Shaping a nanobody to fit YcgR

How does a binder cover a greasy patch while also satisfying the charges around it? That is the problem posed by this site on YcgR, a flagellar brake protein from Thauera aminoaromatica, where leucine, valine and methionine sit among arginine, lysine and aspartate. Every structure and binding effect here is a computational judgement drawn from a predicted model of the interface, not a measurement.

Target sequence: MAELSTPSPASPAPLDGGRGDELEKFTLRGARQILQLLQDLITHRGLITAHTGGGHSFMTAVLKVDEERGRVVLDPSPDPQANRRALAAPRLTCVTQLDGIRIQFPLVGLGEGQDKGRPALFAPLPAEMLRLQRREFYRLQVPLAHELSCLLKAEDLARKPVEVSARVIDIGAGGVAVVVPTGAAEFVIGGTLPACRLALPDGEPIELDLEVRNLNRQTQRNGTEQLRVGLRFAALPRAADTRIQRYIFKTERALNAKARGGL

Starting nanobody: QVQLVESGGGMVQPGGSLRLSCAASGFTFSTYAMSWVRRAPGKGPEWVSTISPLGGSTSYADSVKGRFTISRDNAKNTLYLQMNSLKPEDTALYYCARDLDYWDSGTMDIWGQGTQVTVSS

Co-folded model of the target and the binder:
Amino acid sequence: MAELSTPSPASPAPLDGGRGDELEKFTLRGARQILQLLQDLITHRGLITAHTGGGHSFMTAVLKVDEERGRVVLDPSPDPQANRRALAAPRLTCVTQLDGIRIQFPLVGLGEGQDKGRPALFAPLPAEMLRLQRREFYRLQVPLAHELSCLLKAEDLARKPVEVSARVIDIGAGGVAVVVPTGAAEFVIGGTLPACRLALPDGEPIELDLEVRNLNRQTQRNGTEQLRVGLRFAALPRAADTRIQRYIFKTERALNAKARGGL
Amino acid sequence: QVQLVESGGGMVQPGGSLRLSCAASGFTFSTYAMSWVRRAPGKGPEWVSTISPLGGSTSYADSVKGRFTISRDNAKNTLYLQMNSLKPEDTALYYCARDLDYWDSGTMDIWGQGTQVTVSS
Repeated sequence: MAELSTPSPASPAPLDGGRGDELEKFTLRGARQILQLLQDLITHRGLITAHTGGGHSFMTAVLKVDEERGRVVLDPSPDPQANRRALAAPRLTCVTQLDGIRIQFPLVGLGEGQDKGRPALFAPLPAEMLRLQRREFYRLQVPLAHELSCLLKAEDLARKPVEVSARVIDIGAGGVAVVVPTGAAEFVIGGTLPACRLALPDGEPIELDLEVRNLNRQTQRNGTEQLRVGLRFAALPRAADTRIQRYIFKTERALNAKARGGL
Repeated sequence: QVQLVESGGGMVQPGGSLRLSCAASGFTFSTYAMSWVRRAPGKGPEWVSTISPLGGSTSYADSVKGRFTISRDNAKNTLYLQMNSLKPEDTALYYCARDLDYWDSGTMDIWGQGTQVTVSS
């Protein structure tokens, strides 16, 4: 049975951007642009997930942009522990979304204080803000019935070349997540897998280079162990990108049509 | 339709306590600051207290500091005012209001019908 899950909106978790190069074209650095985007967050009442590291986060909002002093004013958490973690963190990674546009920005130098007797968190204006349209951050959960696969050219424990056919569990403009049996190959975060082949249903497999971004060991309900591997497209040719976007669009349309009928 | 409905008012002796509630519907409660405003007989509106959208920041009029506590439960779309050590001068119709701008406040666009608090011997 094909998986009919509604595509997830962008996760509140920060984009896995250990390499800023792929996101640079979506990064705002102009002071006027940054001020306007922060003001838009206030006007549209955007709620923000602020990540403090170690898997911790809290909800906040921009209460004011103080242009004269060059700082943003944030709503503190009602949980004092969250505030202490935020103040101890070397930076906050703030993530929000307005009308399908994902916004992410760092805050450094966070402090606490009061203005007119009103407690708040304060930080200097961010030096950059990431602004992505849905296409740039959306990940389609691949229906099981599609049996999408990616042939990975990796190495085993003995450093011998091995080809692993991995099931694709999600796909977006910037990469895929796959699952492989534990022990099928050795993967290193930051490592490059050249000349992998992504099999889409409507044509020849796409040859592409992948970079390992994250690894998560998973145990299935039946006790089977597998490894979830997050892979980034290193350099995606325009034709390949078009095919991937077409697959995402067609699959999403089919899933949405079924959801409307199943309403 | 946006709606605020206050409850929890009543008669109480000086020194007593009451807890007011305000049920919100028709809008995304957690994205708005919220205020309590009161109107005593023959007087204009008096701001009492304001709470930030996520509840991490509160402020109070000097006349109620230390006696009143504003809080909110965003999962239940409800605003609260805990009133302790009540005085006859706290007698008023208490309104819940949606506040458009927590930081530079003064613009409240939606109001409830109010709940009466009467403090007398």

Numbering runs sequentially along each chain, with no antibody scheme. At the start, the nanobody's CDR1 loop rests against target R45 and L47. CDR2 covers target M59, T60 and L63 and hydrogen bonds to D75, while CDR3 lays two aromatic rings against target L63 and R118. Each design is compared with the parent sequence, meaning the best one so far.

Problem: What happens to binding in the D101H, M108F design?

Solution: It likely goes down. Neither CDR3 position holds a steady target contact before or after, so the contacts do not explain the loss. The parent sequence stays.

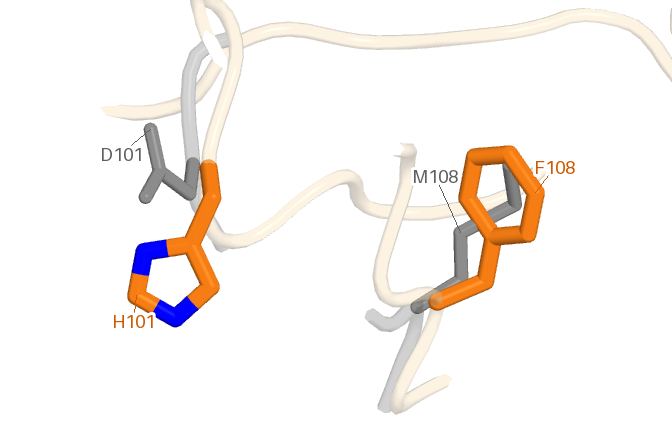
D101H and M108F, with old side chains gray and new ones orange; target residues, blue in close-ups, are too distant to appear here. Each close-up shows one of several predicted models, with close polar atoms joined by dashes; the description keeps to bonds found in a majority of the models.

Problem: Does pairing L100P with M108F hurt binding?

Solution: Yes, predicted binding suffers, and both are dropped. In CDR3, proline keeps the backbone hydrogen bond to target R45, and F108 has no lasting contact. A few contacts appear elsewhere, but binder S59 lets go of target R118 and binder Y102 leaves target L63. Proline may constrain the loop awkwardly, though either mutation could be responsible.

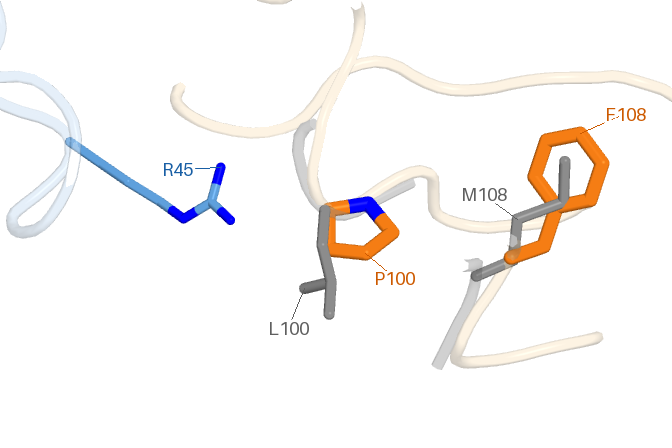
L100P and M108F, shown with target R45.

Problem: Would you expect T50Y, S59D, Y102L and T107R together to destabilise the complex?

Solution: No, it is likely stabilised, and this becomes the parent sequence. In CDR2, Y50 gains contact with target R118, while D59 replaces serine's hydrogen bond to that arginine with a salt bridge. In CDR3, L102 gives up tyrosine's contacts with R118, keeps target L63 and reaches I42 on a target helix. Binder R107 makes no steady contact, and the backbone of binder G56 gains a hydrogen bond to target D75.

The chemistry looks well sorted, with a ring and a negative charge beside arginine and a leucine among hydrocarbons. Still, no single mutation can claim the gain.

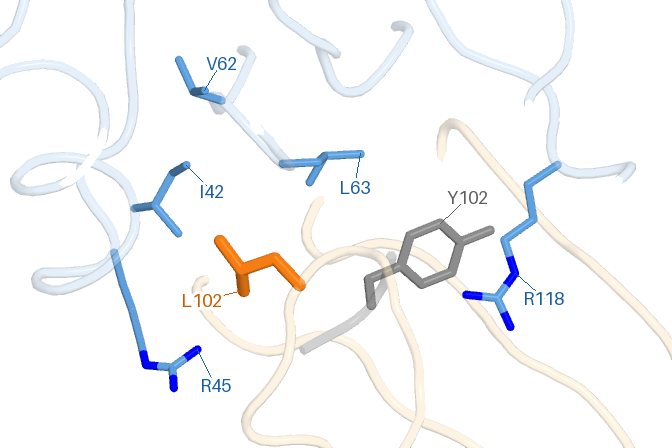
Y102L, shown with target I42, R45, V62, L63 and R118.

Problem: What is the expected outcome of A33S with M108F, relative to the parent sequence?

Solution: Binding is likely much impaired, and neither is kept. A33 in CDR1 and M108 in CDR3 have no steady target contacts in the parent, and the mutant cannot be placed on the target with confidence. Disturbed packing within the nanobody is one possible cause.

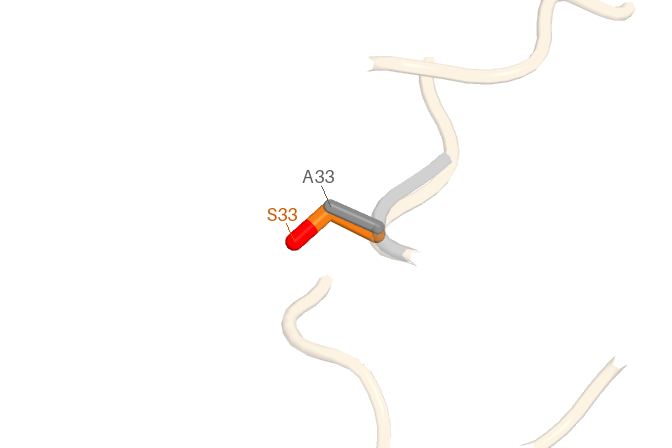
A33S, with no target residue near enough to draw.

Problem: What happens to binding with S30R?

Solution: It likely stays put. Serine in CDR1 only grazes target L47, whereas the longer arginine lies against it, and binder L54 gains contact with target D75. The extra contact brings no clear benefit, so the parent sequence stands.

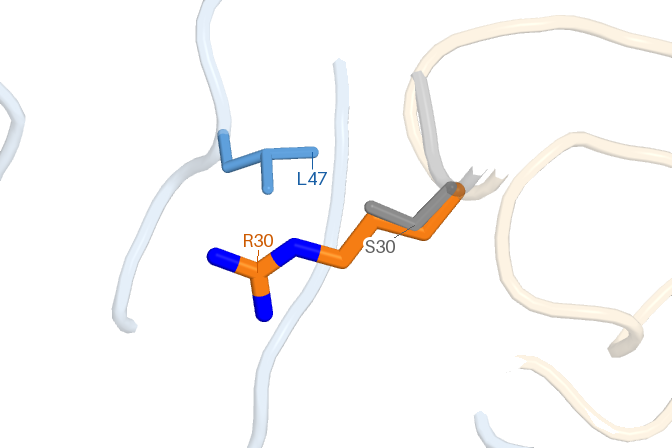
S30R beside target L47.

Problem: Does S30R combined with S105T hurt binding?

Solution: No, it is predicted to help, and both enter the parent sequence. R30 again rests on target L47, and T105 in CDR3 preserves serine's hydrogen bond to target R118. Binder T31 adds a backbone hydrogen bond to target R45. Since S30R alone is neutral, S105T seems to make the difference, at least alongside R30. Its branched side chain may steady the loop.

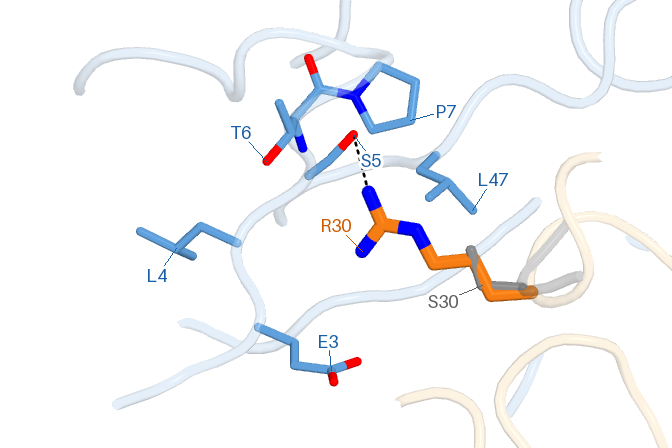
S30R, shown with target L47 and residues E3 through P7.

Problem: Would you expect L100I to destabilise the complex?

Solution: Yes, it likely does, so leucine stays. Isoleucine retains the backbone hydrogen bond to target R45, but binder T31 loses its own. Branching close to the backbone may fit poorly in this version of CDR3.

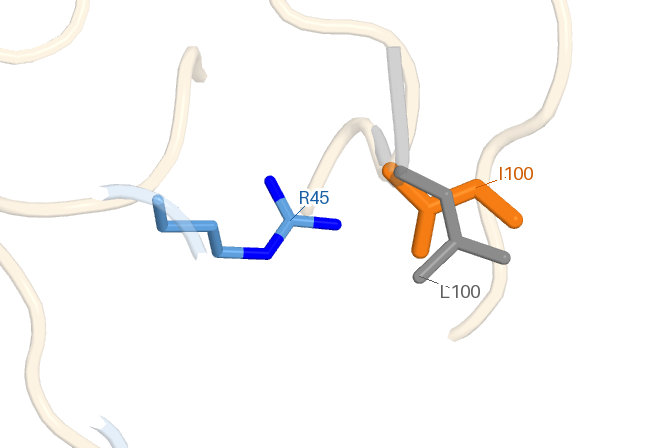
L100I beside target R45.

Problem: How should T28L compare with the parent sequence?

Solution: Binding is likely comparable, and the mutation is left behind. Neither side chain at this CDR1 position engages the target steadily. The bond from binder T31 to target R45 disappears here too, so losing it need not be costly.

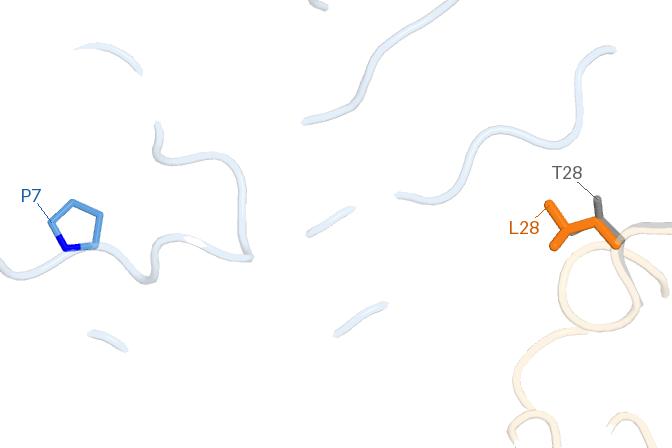
T28L, shown with target P7.

Problem: What happens to binding with T58K?

Solution: It likely holds level. Threonine and lysine at this CDR2 position both merely brush target P119, and the new charge finds no partner. Binder T31 again loses its bond to target R45. The parent sequence is unchanged.

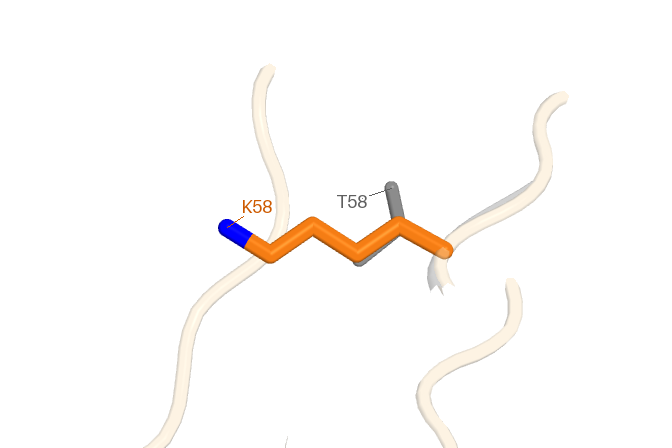
T58K, with no target residue close enough to show.

Problem: Do T58K, L100I and R107K together hurt binding?

Solution: No, they are predicted to be essentially neutral, and the set is not adopted. K58 still skims target P119, I100 keeps its backbone bond to target R45, and K107 has no steady contact. Binder T31 loses its bond to R45, while binder L102 and W103 slip off target I42 and D115 respectively, at no evident net cost.

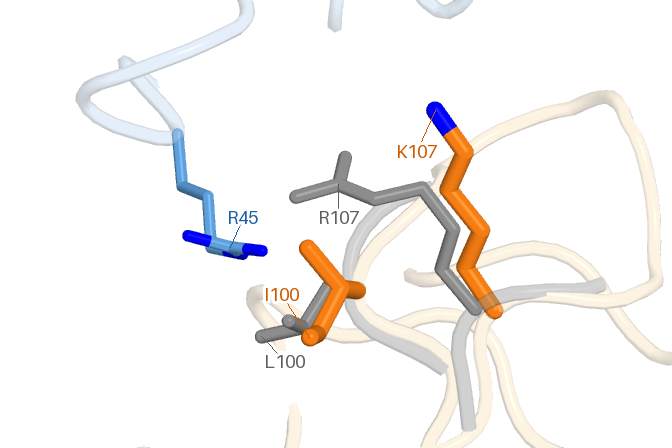
L100I and R107K, shown with target R45.

Problem: Would you expect just L100I and R107K to destabilise the complex?

Solution: No, stability likely stays the same, and so does the parent sequence. Contacts at both positions are unchanged. Binder R30 gains a salt bridge to target E3, but binder D104 approaches the like charge of target D115, and the T31 bond is lost. These effects may offset each other.

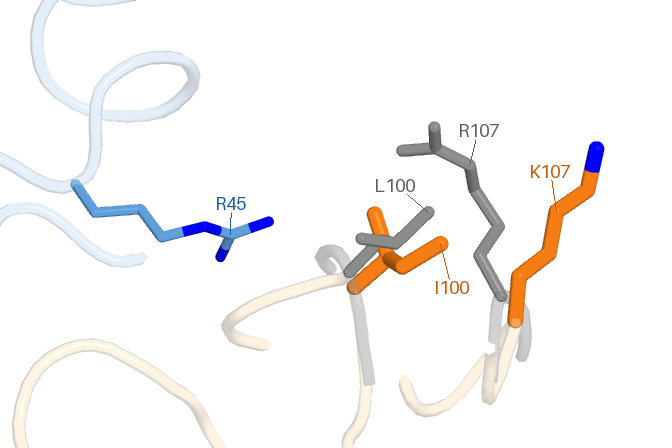
L100I and R107K, with target R45 in view.

Problem: What is the expected outcome of T58K with R107K?

Solution: Binding is likely slightly improved, and the pair joins the parent sequence. K58 remains at the fringe of target P119, K107 has no steady partner, and binder T31 loses its bond to target R45. The contacts leave this small gain unexplained.

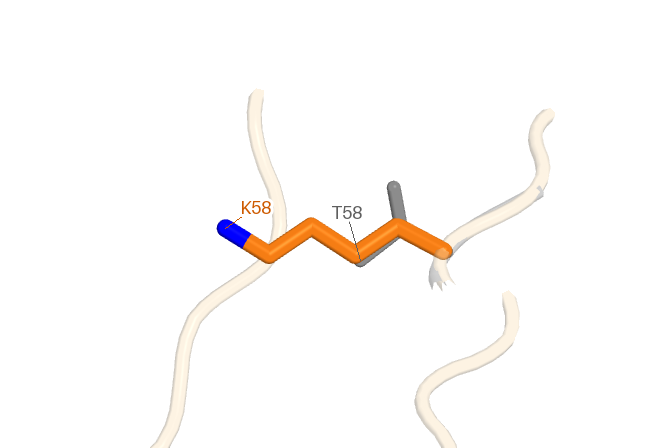
T58K, with no target residue within drawing range.

Problem: What happens to binding with L54Y?

Solution: It likely drops a little, so leucine remains. In CDR2, L54 nestles against target L47, M59, T60 and D75. Tyrosine keeps the latter three and the backbone bond to D75, but loses L47, as do binder R30 and T31. Binder S52 gains contact with target L63 and the T31 bond returns, yet the bulky ring may be nudging CDR1 away from L47.

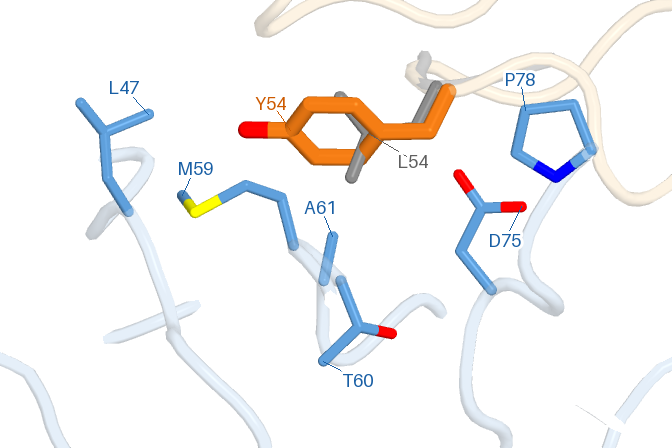
L54Y among target L47, M59, T60, A61, D75 and P78.

Problem: Does L54M hurt binding?

Solution: No, it is predicted to be about neutral, and it is not carried forward. Methionine holds target M59 and D75, including the backbone bond, but releases L47 and T60. Binder G56 loses its bond to target D75 and binder L102 leaves target I42, while framework residues R72 and D73 gain backbone bonds to the target's N-terminus. A flexible hydrophobic chain may be easier to accommodate here than a ring.

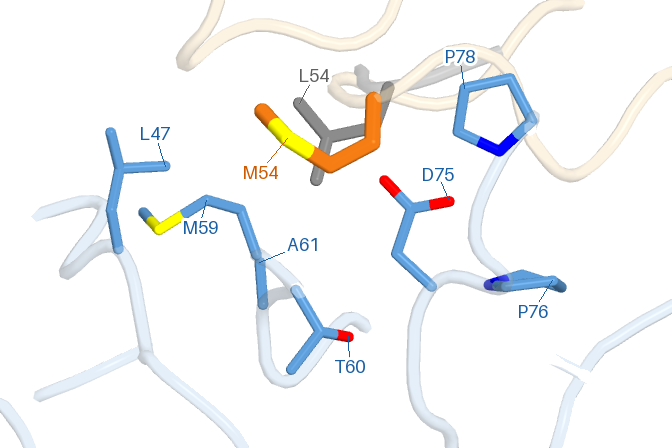
L54M among target L47, M59, T60, A61, D75, P76 and P78.

Problem: Would you expect L100I with M108F to destabilise the complex?

Solution: No, stability is likely unchanged, and the parent sequence stays. I100 maintains the backbone bond to target R45, F108 has no steady contact, and binder L102 loses target I42. Both mutations appear in poorer designs above, so their effects may depend on the surrounding sequence.

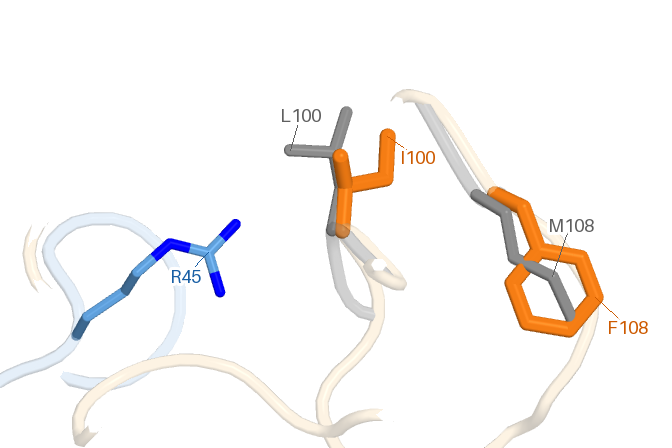
L100I and M108F, shown with target R45.

The best design overall carries S30R, T50Y, T58K, S59D, Y102L, S105T and T107K. It is predicted to bind far better than the starting nanobody, and its interface is modelled with confidence.

Final sequence: QVQLVESGGGMVQPGGSLRLSCAASGFTFRTYAMSWVRRAPGKGPEWVSYISPLGGSKDYADSVKGRFTISRDNAKNTLYLQMNSLKPEDTALYYCARDLDLWDTGKMDIWGQGTQVTVSS

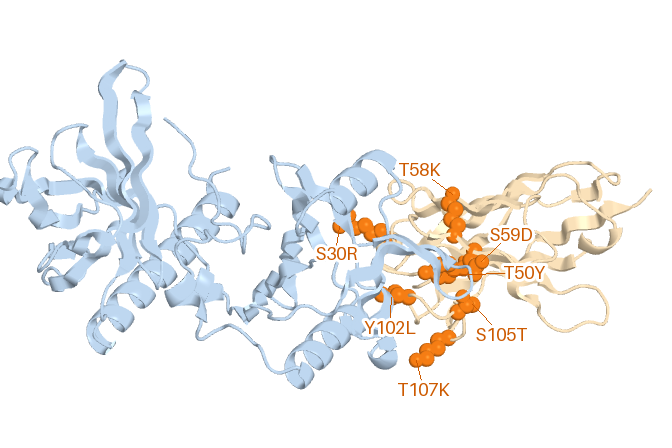
The final complex, with the target pale blue, the binder pale orange and side chains that differ from the start as orange spheres.

What does this target want? The predictions favor surrounding target R118 with an aromatic ring at binder position 50, an acid at 59 and a threonine hydroxyl at 105. They favor hydrophobic cover for target L63 from binder P53, L102 and W103, with the tryptophan also spanning target K64, V73, R118 and A120. Binder D104 supplies a salt bridge to K64, and binder R30 and T31 cover target L47. Hydrogen bonds from binder S52, L54 and G56 hold target D75, while L100 bonds through the backbone to target R45. Many of these roles are read from the model without being tested individually.

At binder position 54, the predictions prefer leucine or methionine slightly over tyrosine, and at 100, leucine is the safest choice. They advise against combining M108F with A33S, L100P or D101H, a reminder that residues without steady target contacts are not necessarily free to change.